Scientist: The target is an anti-sigma factor antagonist from Spirochaetota.

Target sequence: MEEVMGLQTEKKGDIVIIYLQGRLDVHKSLEVEQDINEIIEKGEKNIIFNLKELSYLSSSGLRVFIATLRKLKEINGLLKIAEIQANVAKIFKIVEFDDIFEMYNTTEEALKSF

Starting nanobody, numbered sequentially along the chain: QVQLQESGGGLVQAGGSLRLSCAASGSSIELMNMGWYRQAPGKQRELVAHSAPSGRTTYADSVKGRFTISRDNAKNTVYLQMNSLKPEDTAVYYCNAHYYDVGLIKYDYWGQGTQVTVSS

A model of the two together, with the target as the first chain:
């Protein structure tokens, strides 16, 4: 388990697992997006967002997901979502993010899908 | 503002095939939900096929196994391959694109439609 500027990460081969935790409000979303961008700029192209401990998601938090997906698509990278919790999943459903992102119940399933 | 232009419709014999195209302009369709709908005279418009940005597709029961939706994000175009056509498939076919922004506003765009006529 590693941290990149306060962001908990884990590397499995050429895949980076990024743990989004707690509350993605306006302030936290800016910090998280900057940390994610640095990871991608270092050459990581295959990312899993693990949402097991994500309890709250603002509209700014939703932008982090879209911005990351767009950035990875520009470099032929992939973004996958794992272990989303019920309250956040309801928000994803409202904005139809379940149609945009590849989502998996477990991180192991997401890893195998690469 | 997204504009959608359908093409590829026409008259075809039963058992034949047609490929519809929907060229989008104004914005990339890459993160949009794309769909084909059809409306026969005197009937309500119905979903025929849907392509999610994730790659997931769904189809109306009446066309499963005969129709295939696909997209080419590089050409900003969505296709409907229609095989084994039946007279019941006769309709105006419409392309649809939609997405929600993070403010929960739905953006919804429709083409003008292309006529498909299947003769027996």
């Amino acid at each position: 388990m590693e941290e990149v500027m306060g962001l908990q990460t884990e590397k499995k081969g050429d895949i980076v697992i990024i743990y989004l935790q707690g509350r993605l409000d306006v302030h936290k979303s800016l910090e998280v997006e900057q940390d994610i961008n640095e990871i991608i700029e270092k050459g990581e192209k295959n990312i899993i967002f693990n949402l097991k401990e994500l309890s709250y998601l603002s509209s700014s938090g939703l932008r982090v997901f879209i911005a990351t997906l767009r950035k990875l698509k520009e470099i032929n990278g992939l973004l996958k979502i794992a272990e989303i919790q019920a309250n956040v999943a309801k928000i994803f459903k409202i904005v139809e993010f379940d149609d945009i992102f590849e989502m998996y119940n477990t991180t192991e399933e997401a890893l195998k899908s690469f | 503002q997204v504009q959608l232009q359908e093409s590829g419709g026409g008259l075809v014999q039963a058992g034949g095939s047609l490929r519809l195209s929907c060229a989008a302009s104004g914005s990339s369709i890459e993160l949009m939900n794309m769909g084909w709908y059809r409306q026969a005279p005197g009937k309500q418009r119905e979903l025929v096929a849907h392509s999610a940005p994730s790659g997931r597709t769904t189809y109306a029961d009446s066309v499963k196994g005969r129709f295939t939706i696909s997209r080419d994000n590089a050409k900003n175009t969505v296709y409907l391959q229609m095989n084994s056509l039946k007279p019941e498939d006769t309709a105006v076919y419409y392309c649809n694109a939609h997405y929600y922004d993070v403010g929960l506003i739905k953006y919804d765009y429709w083409g003008q439609g292309t006529q498909v006529t299947v003769s027996s």

All structures and binding changes here are computational predictions, not experimental observations.

The first trial is Y100S, in the binder's CDR3, where the tyrosine rests against target V95 and E96. What happens?

Colleague: It is expected to hurt binding badly, and no reliable pose emerges. Serine is probably too small to replace the ring's packing. The starting design remains our reference, the best so far.

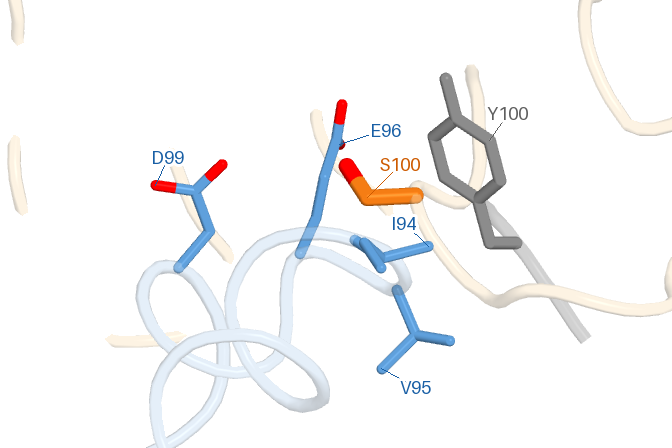
Y100S overlaid on the reference pose, with the old side chain gray, the new one orange, and target I94, V95, E96 and D99 blue. Each close-up shows one of several predicted models, with close polar atoms joined by dashes; the text counts only contacts that most of the models share.

Scientist: What about P53V with S54N, in CDR2? The proline touches target D99 and I100, and the serine hydrogen-bonds to the D99 backbone.

Colleague: The pair is expected to help greatly and becomes the reference. V53 still touches I100, and both new residues make backbone-to-backbone hydrogen bonds with D99. N54 also bonds to the target backbone at D98 and F101 and lies against D99, F101 and E102. Replacing proline frees a backbone NH, and asparagine reaches farther than serine, so either mutation could contribute.

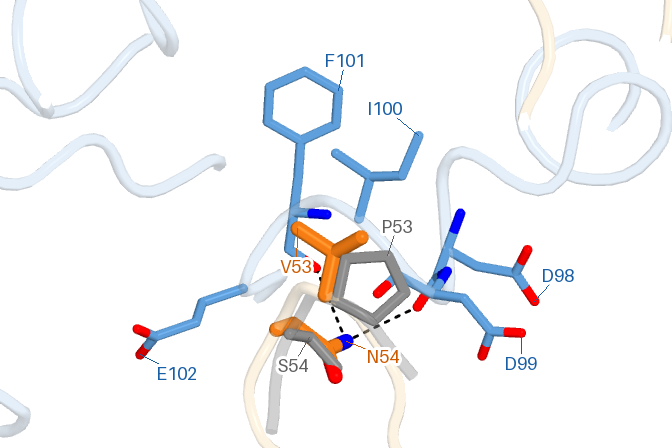
P53V and S54N beside target residues D98 through E102.

Scientist: Suppose N54Y then replaces that asparagine, with its bonds to target D98, D99 and F101.

Colleague: That is expected to hurt severely, and the binder can no longer be placed with confidence. A bulky ring probably cannot reproduce the compact amide's bonds to the target backbone. N54 stays.

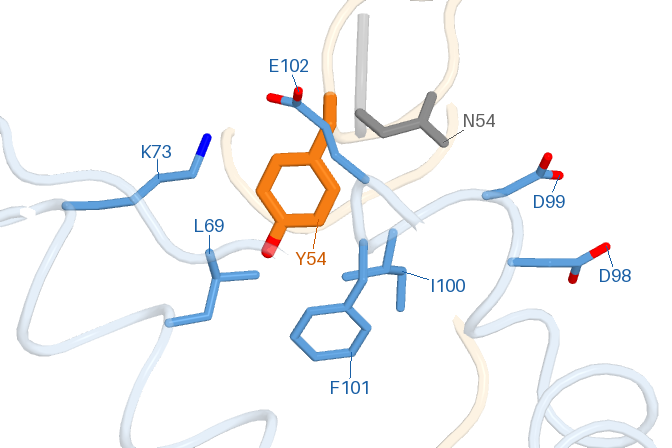
N54Y overlaid on the reference pose, near target L69, K73 and D98 through E102.

Scientist: In CDR3, binder H98 hydrogen-bonds to target E96. How does H98N fare?

Colleague: It is expected to help a great deal, so it joins the reference. N98 itself has no steady contact with the target. However, binder Y100 leaves E96 and gains packing against target I66 and F97, while binder V102 gains a backbone hydrogen bond to target R63. The benefit looks indirect: a smaller residue may let the loop settle against a more hydrophobic surface.

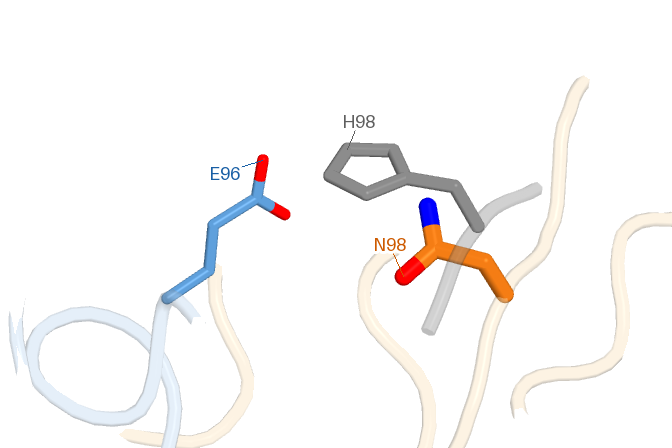
H98N with target E96.

Scientist: Next come N33L in CDR1 and A52G in CDR2. The asparagine only grazes target D99 and I100, and the alanine sits against D99.

Colleague: Together they are expected to help, and both are carried forward. L33 lies against target E96, D99 and I100, while G52 hardly reaches D99. Binder H50 now meets D99 too, and R56 adds a salt bridge to target D98. Leucine may fill a gap while glycine makes room, but their effects aren't separated.

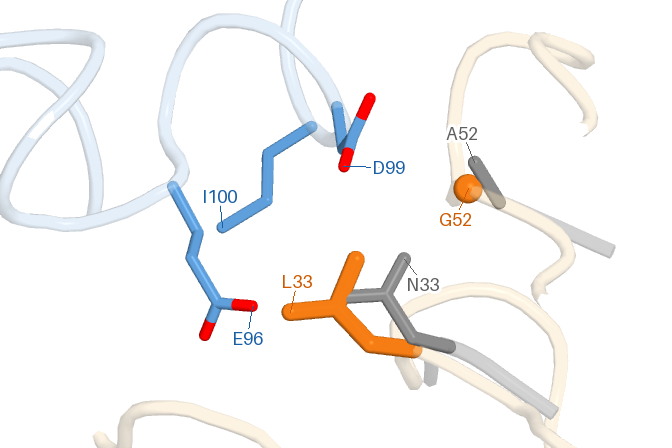
N33L and A52G with target E96, D99 and I100.

Scientist: And L31I with V53L? Binder L31 touches target L69, R70 and K73, while V53 has its backbone bond to D99 and its contact with I100.

Colleague: These are expected to hurt considerably, so neither is kept. L53 retains valine's contacts, but I31 holds only R70. Branching closer to the backbone may suit this target helix poorly, though the extra bulk at 53 could share the blame.

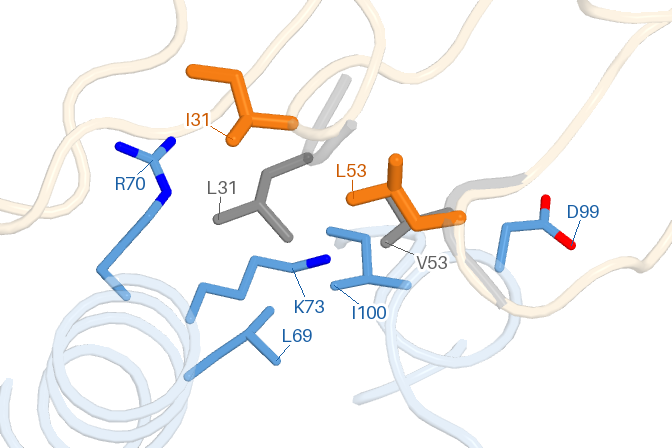
L31I and V53L with target L69, R70, K73, D99 and I100.

Scientist: What if V53I comes with N54A? The valine meets target D99 and I100, and the asparagine spans D98 through E102.

Colleague: The combination is expected to hurt a lot, and the reference stands. I53 makes the same contacts as valine, whereas A54 touches only E102. Losing the asparagine's hydrogen bonds is a plausible cause, although the trial doesn't isolate it.

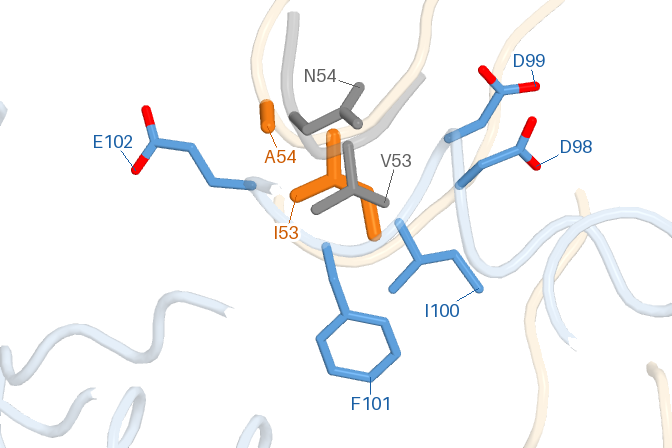
V53I and N54A beside target residues D98 through E102.

Scientist: Binder Y100 now nestles against target I66, F97 and I100. It also hydrogen-bonds to the V95 backbone and, through its own backbone, to R70. What does Y100K do?

Colleague: Lysine is expected to hurt sharply and is dropped. As with serine, there is no trustworthy pose. Neither a small polar side chain nor a long charged one substitutes, which suggests that this hydrophobic patch favors the aromatic ring.

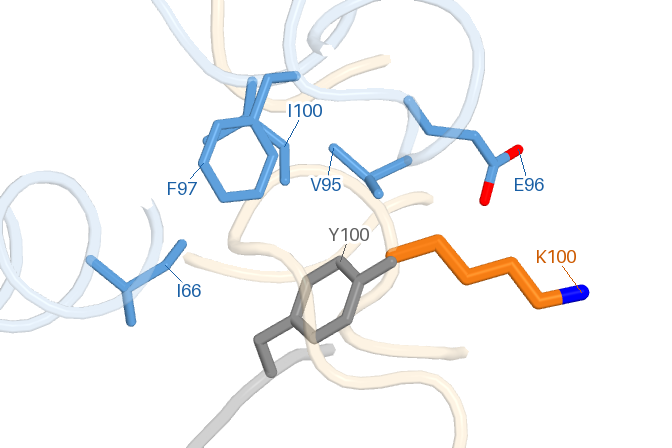
Y100K overlaid on the reference pose, with target I66, V95, E96, F97 and I100.

Scientist: Binder R56, in CDR2, forms salt bridges with target D98 and D99 and bonds to the D98 backbone. How about R56N?

Colleague: Predicted binding is about the same, so R56 remains. Asparagine keeps the bond to the D98 backbone and hydrogen-bonds to D99. Those neutral bonds may be enough, since salt bridges often add little where water competes for the charges.

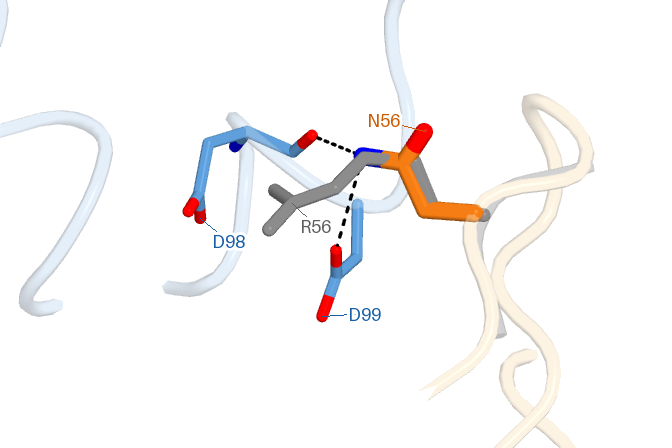
R56N with target D98 and D99.

Scientist: Take L33V with V53M. The leucine contacts target E96, D99 and I100, and the valine shares the last two.

Colleague: This pair is expected to hurt substantially and is set aside. V33 reaches only D99, while M53 preserves valine's contacts. Elsewhere, binder E30 loses its salt bridge to target K73, and L31 loses target L69. A shorter residue at 33 and a longer one at 53 may together shift CDR1 away from the helix.

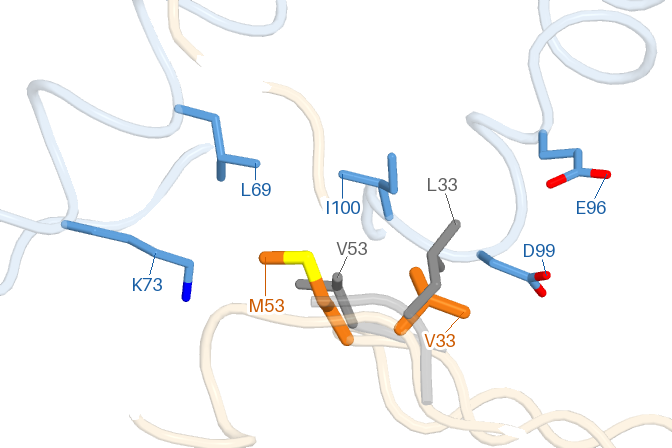
L33V and V53M with target L69, K73, E96, D99 and I100.

Scientist: Another trial combines E30S and N54A. In the reference, the glutamate pairs with target K73, and the asparagine bonds to the backbone of D98, D99 and F101.

Colleague: They are expected to hurt markedly, leaving the reference as it is. S30 scarcely reaches K73, and A54 again contacts only E102. Binder Y100 gains packing with target V95, but that apparently cannot offset losing polar anchors in both loops.

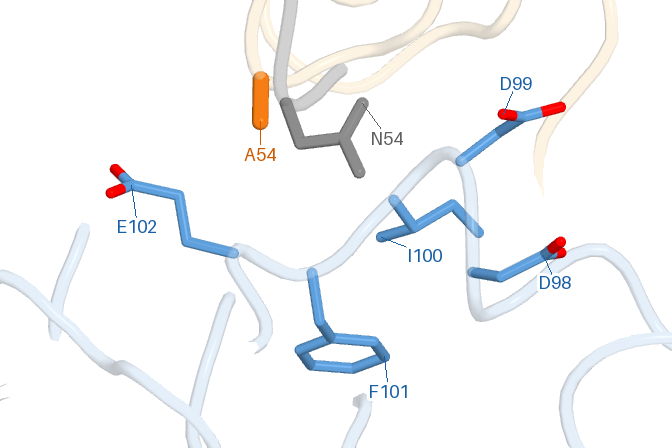
N54A beside target residues D98 through E102.

Scientist: Back in CDR3, what about D101S with L104E? The aspartate just brushes target I66 and R70, and the leucine lies against S59, L62 and R63.

Colleague: That change is expected to hurt heavily and isn't adopted. S101 makes a backbone hydrogen bond to R70, but E104 only skims S59, S60 and R63, and binder V102 loses its packing against R70. Glutamate probably replaces leucine's nonpolar contact poorly, even near an arginine, though D101S may contribute.

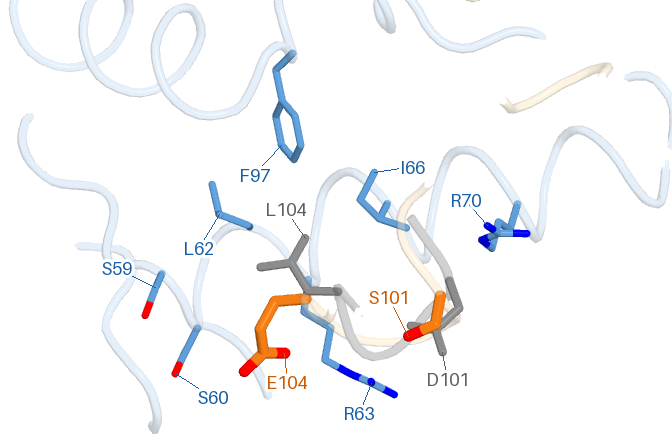
D101S and L104E with target S59, S60, L62, R63, I66 and R70.

Scientist: What does V53L do alone, given valine's backbone bond to target D99 and its packing against I100?

Colleague: It is expected to hurt, so valine stays. Leucine keeps both contacts, but neighboring N54 loses its backbone bond to D99 and its contact with I100. The larger side chain seems to nudge its neighbor out of place. The predicted loss was greater with L31I included, suggesting that mutation carried its own cost.

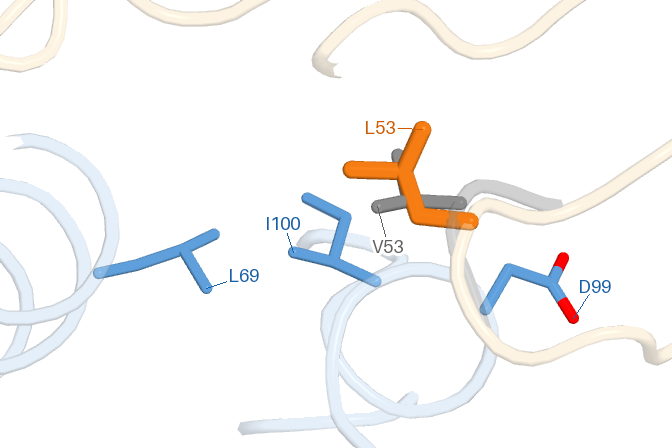
V53L with target L69, D99 and I100.

Scientist: Now consider E30N with G52S. The glutamate has its salt bridge to target K73, and the glycine makes only glancing contact with D99.

Colleague: These are expected to hurt strongly, and neither goes forward. N30 hardly meets K73. S52 touches and hydrogen-bonds to D99, but binder L33 loses target E96 and I100, and H50 loses D99. The new bond may come at the price of crowding its neighbors, on top of the missing salt bridge.

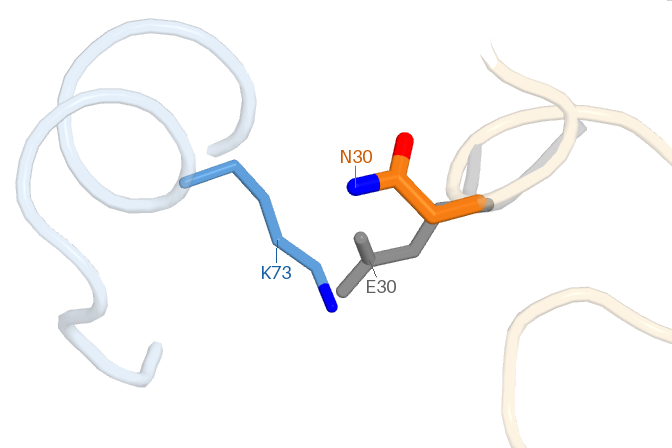
E30N with target K73.

Scientist: How do L33E and V53W fare? Both old residues contact target D99 and I100, and the leucine also reaches E96.

Colleague: They are expected to hurt badly and are discarded. With no dependable pose, contacts can't explain why. Plausibly, glutamate is repelled by the acidic E96 and D99, and tryptophan is too big where even leucine is unfavorable.

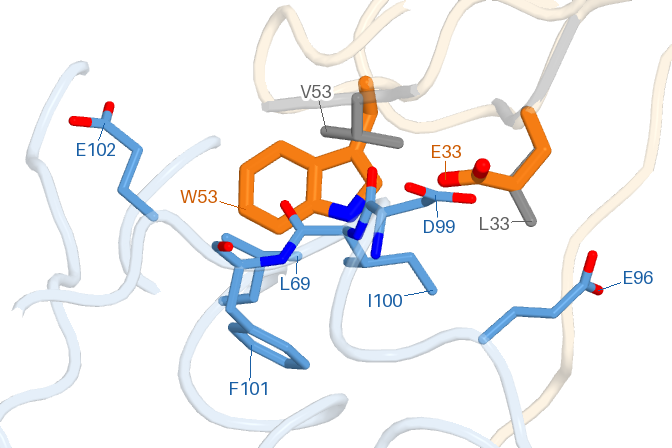
L33E and V53W overlaid on the reference pose, with target L69, E96 and D99 through E102.

Scientist: And E30S with G103P? The glutamate pairs with target K73, while the CDR3 glycine lightly touches R63.

Colleague: This pairing is expected to hurt, so the reference holds. S30 hydrogen-bonds to K73, and P103 still only grazes R63. Binder D101 gains a salt bridge to target R70, while V102 trades R70 for A67. Losing the charge at 30 or stiffening CDR3 could each outweigh those gains.

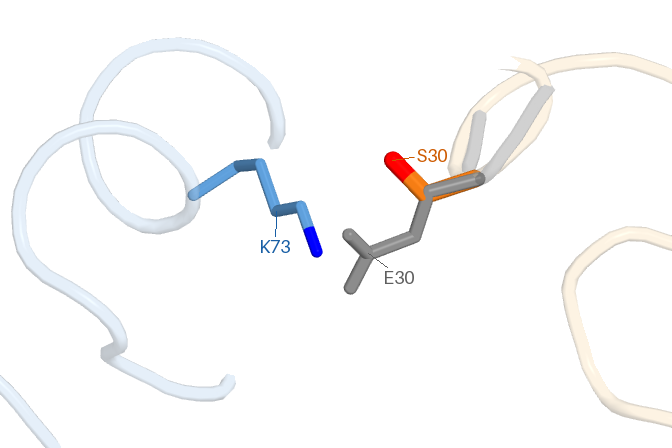
E30S with target K73.

Scientist: What about E30R alone, reversing the charge that pairs with target K73?

Colleague: The reversal is expected to hurt, and E30 is retained. Arginine still lies against K73 but cannot form the salt bridge. That suggests the negative charge matters, consistent with the trials containing serine or asparagine here.

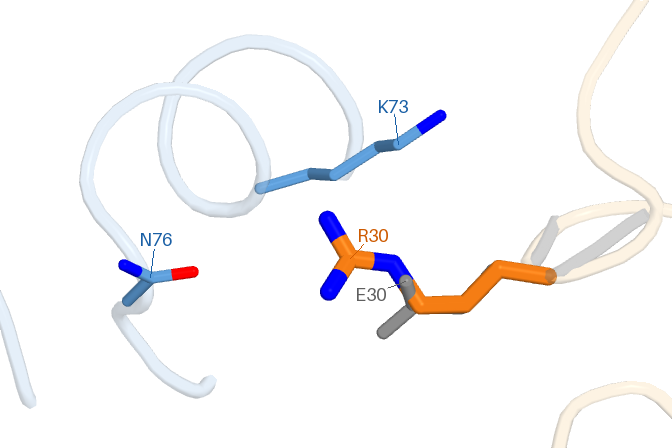
E30R with target K73 and N76.

Scientist: What happens with R56K, where the arginine bridges to target D98 and D99 and bonds to the D98 backbone?

Colleague: It is expected to make little difference, and the reference keeps arginine. Lysine preserves all of those interactions. Together with R56N, this suggests the position accepts several polar side chains that can donate hydrogen bonds.

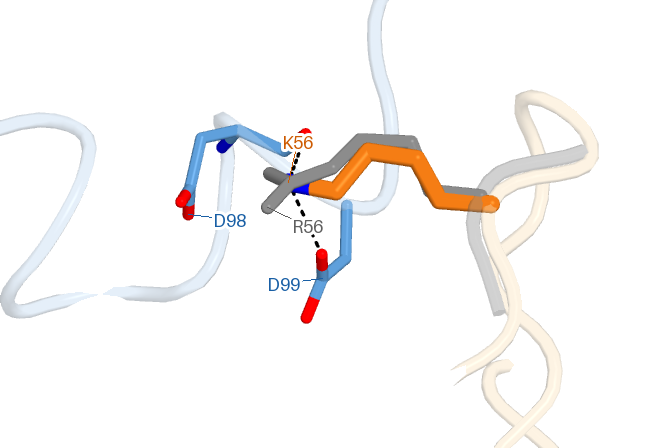
R56K with target D98 and D99.

Scientist: Which design is best overall, then?

Colleague: The one carrying N33L, A52G, P53V, S54N and H98N. Together, these mutations are expected to help greatly relative to the start, and the interface is predicted with confidence.

Its sequence: QVQLQESGGGLVQAGGSLRLSCAASGSSIELMLMGWYRQAPGKQRELVAHSGVNGRTTYADSVKGRFTISRDNAKNTVYLQMNSLKPEDTAVYYCNANYYDVGLIKYDYWGQGTQVTVSS

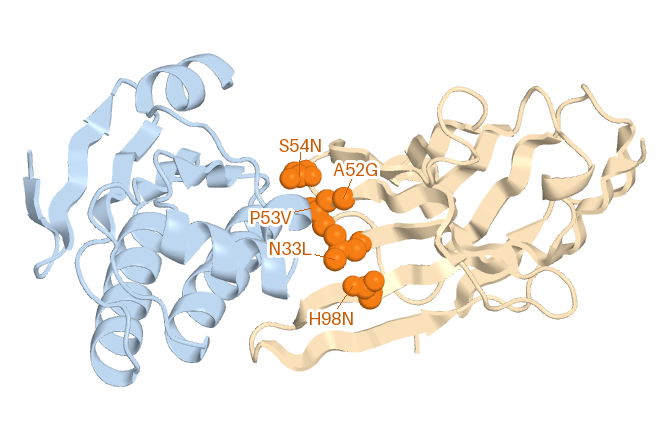
The whole final complex, with the target pale blue, the binder pale orange and side chains that differ from the start as orange spheres.

Scientist: So what does this target want from a binder?

Colleague: The predictions favor a CDR2 that hydrogen-bonds to the target backbone at D98, D99 and F101, using a compact valine at 53 and asparagine at 54. Glycine at 52 appears to leave useful room, while 56 can be arginine, lysine or asparagine. In CDR1, they favor an acidic residue at 30 facing target K73, leucine at 31 along that helix, and leucine at 33 against target E96, D99 and I100.

In CDR3, they favor tyrosine at 100 against target I66, F97 and I100, apparently assisted by asparagine at 98, and leucine at 104 against target S59, L62 and R63. Binder V102 adds a backbone bond to R63, and K106 a salt bridge to E96, though neither was varied.

The predictions argue against enlarging binder residue 53, replacing Y100 with a small or charged residue, and giving up the amide at 54 or the negative charge at 30. Acidic residues at 33 and 104 also look unfavorable, though that evidence comes only from paired mutations.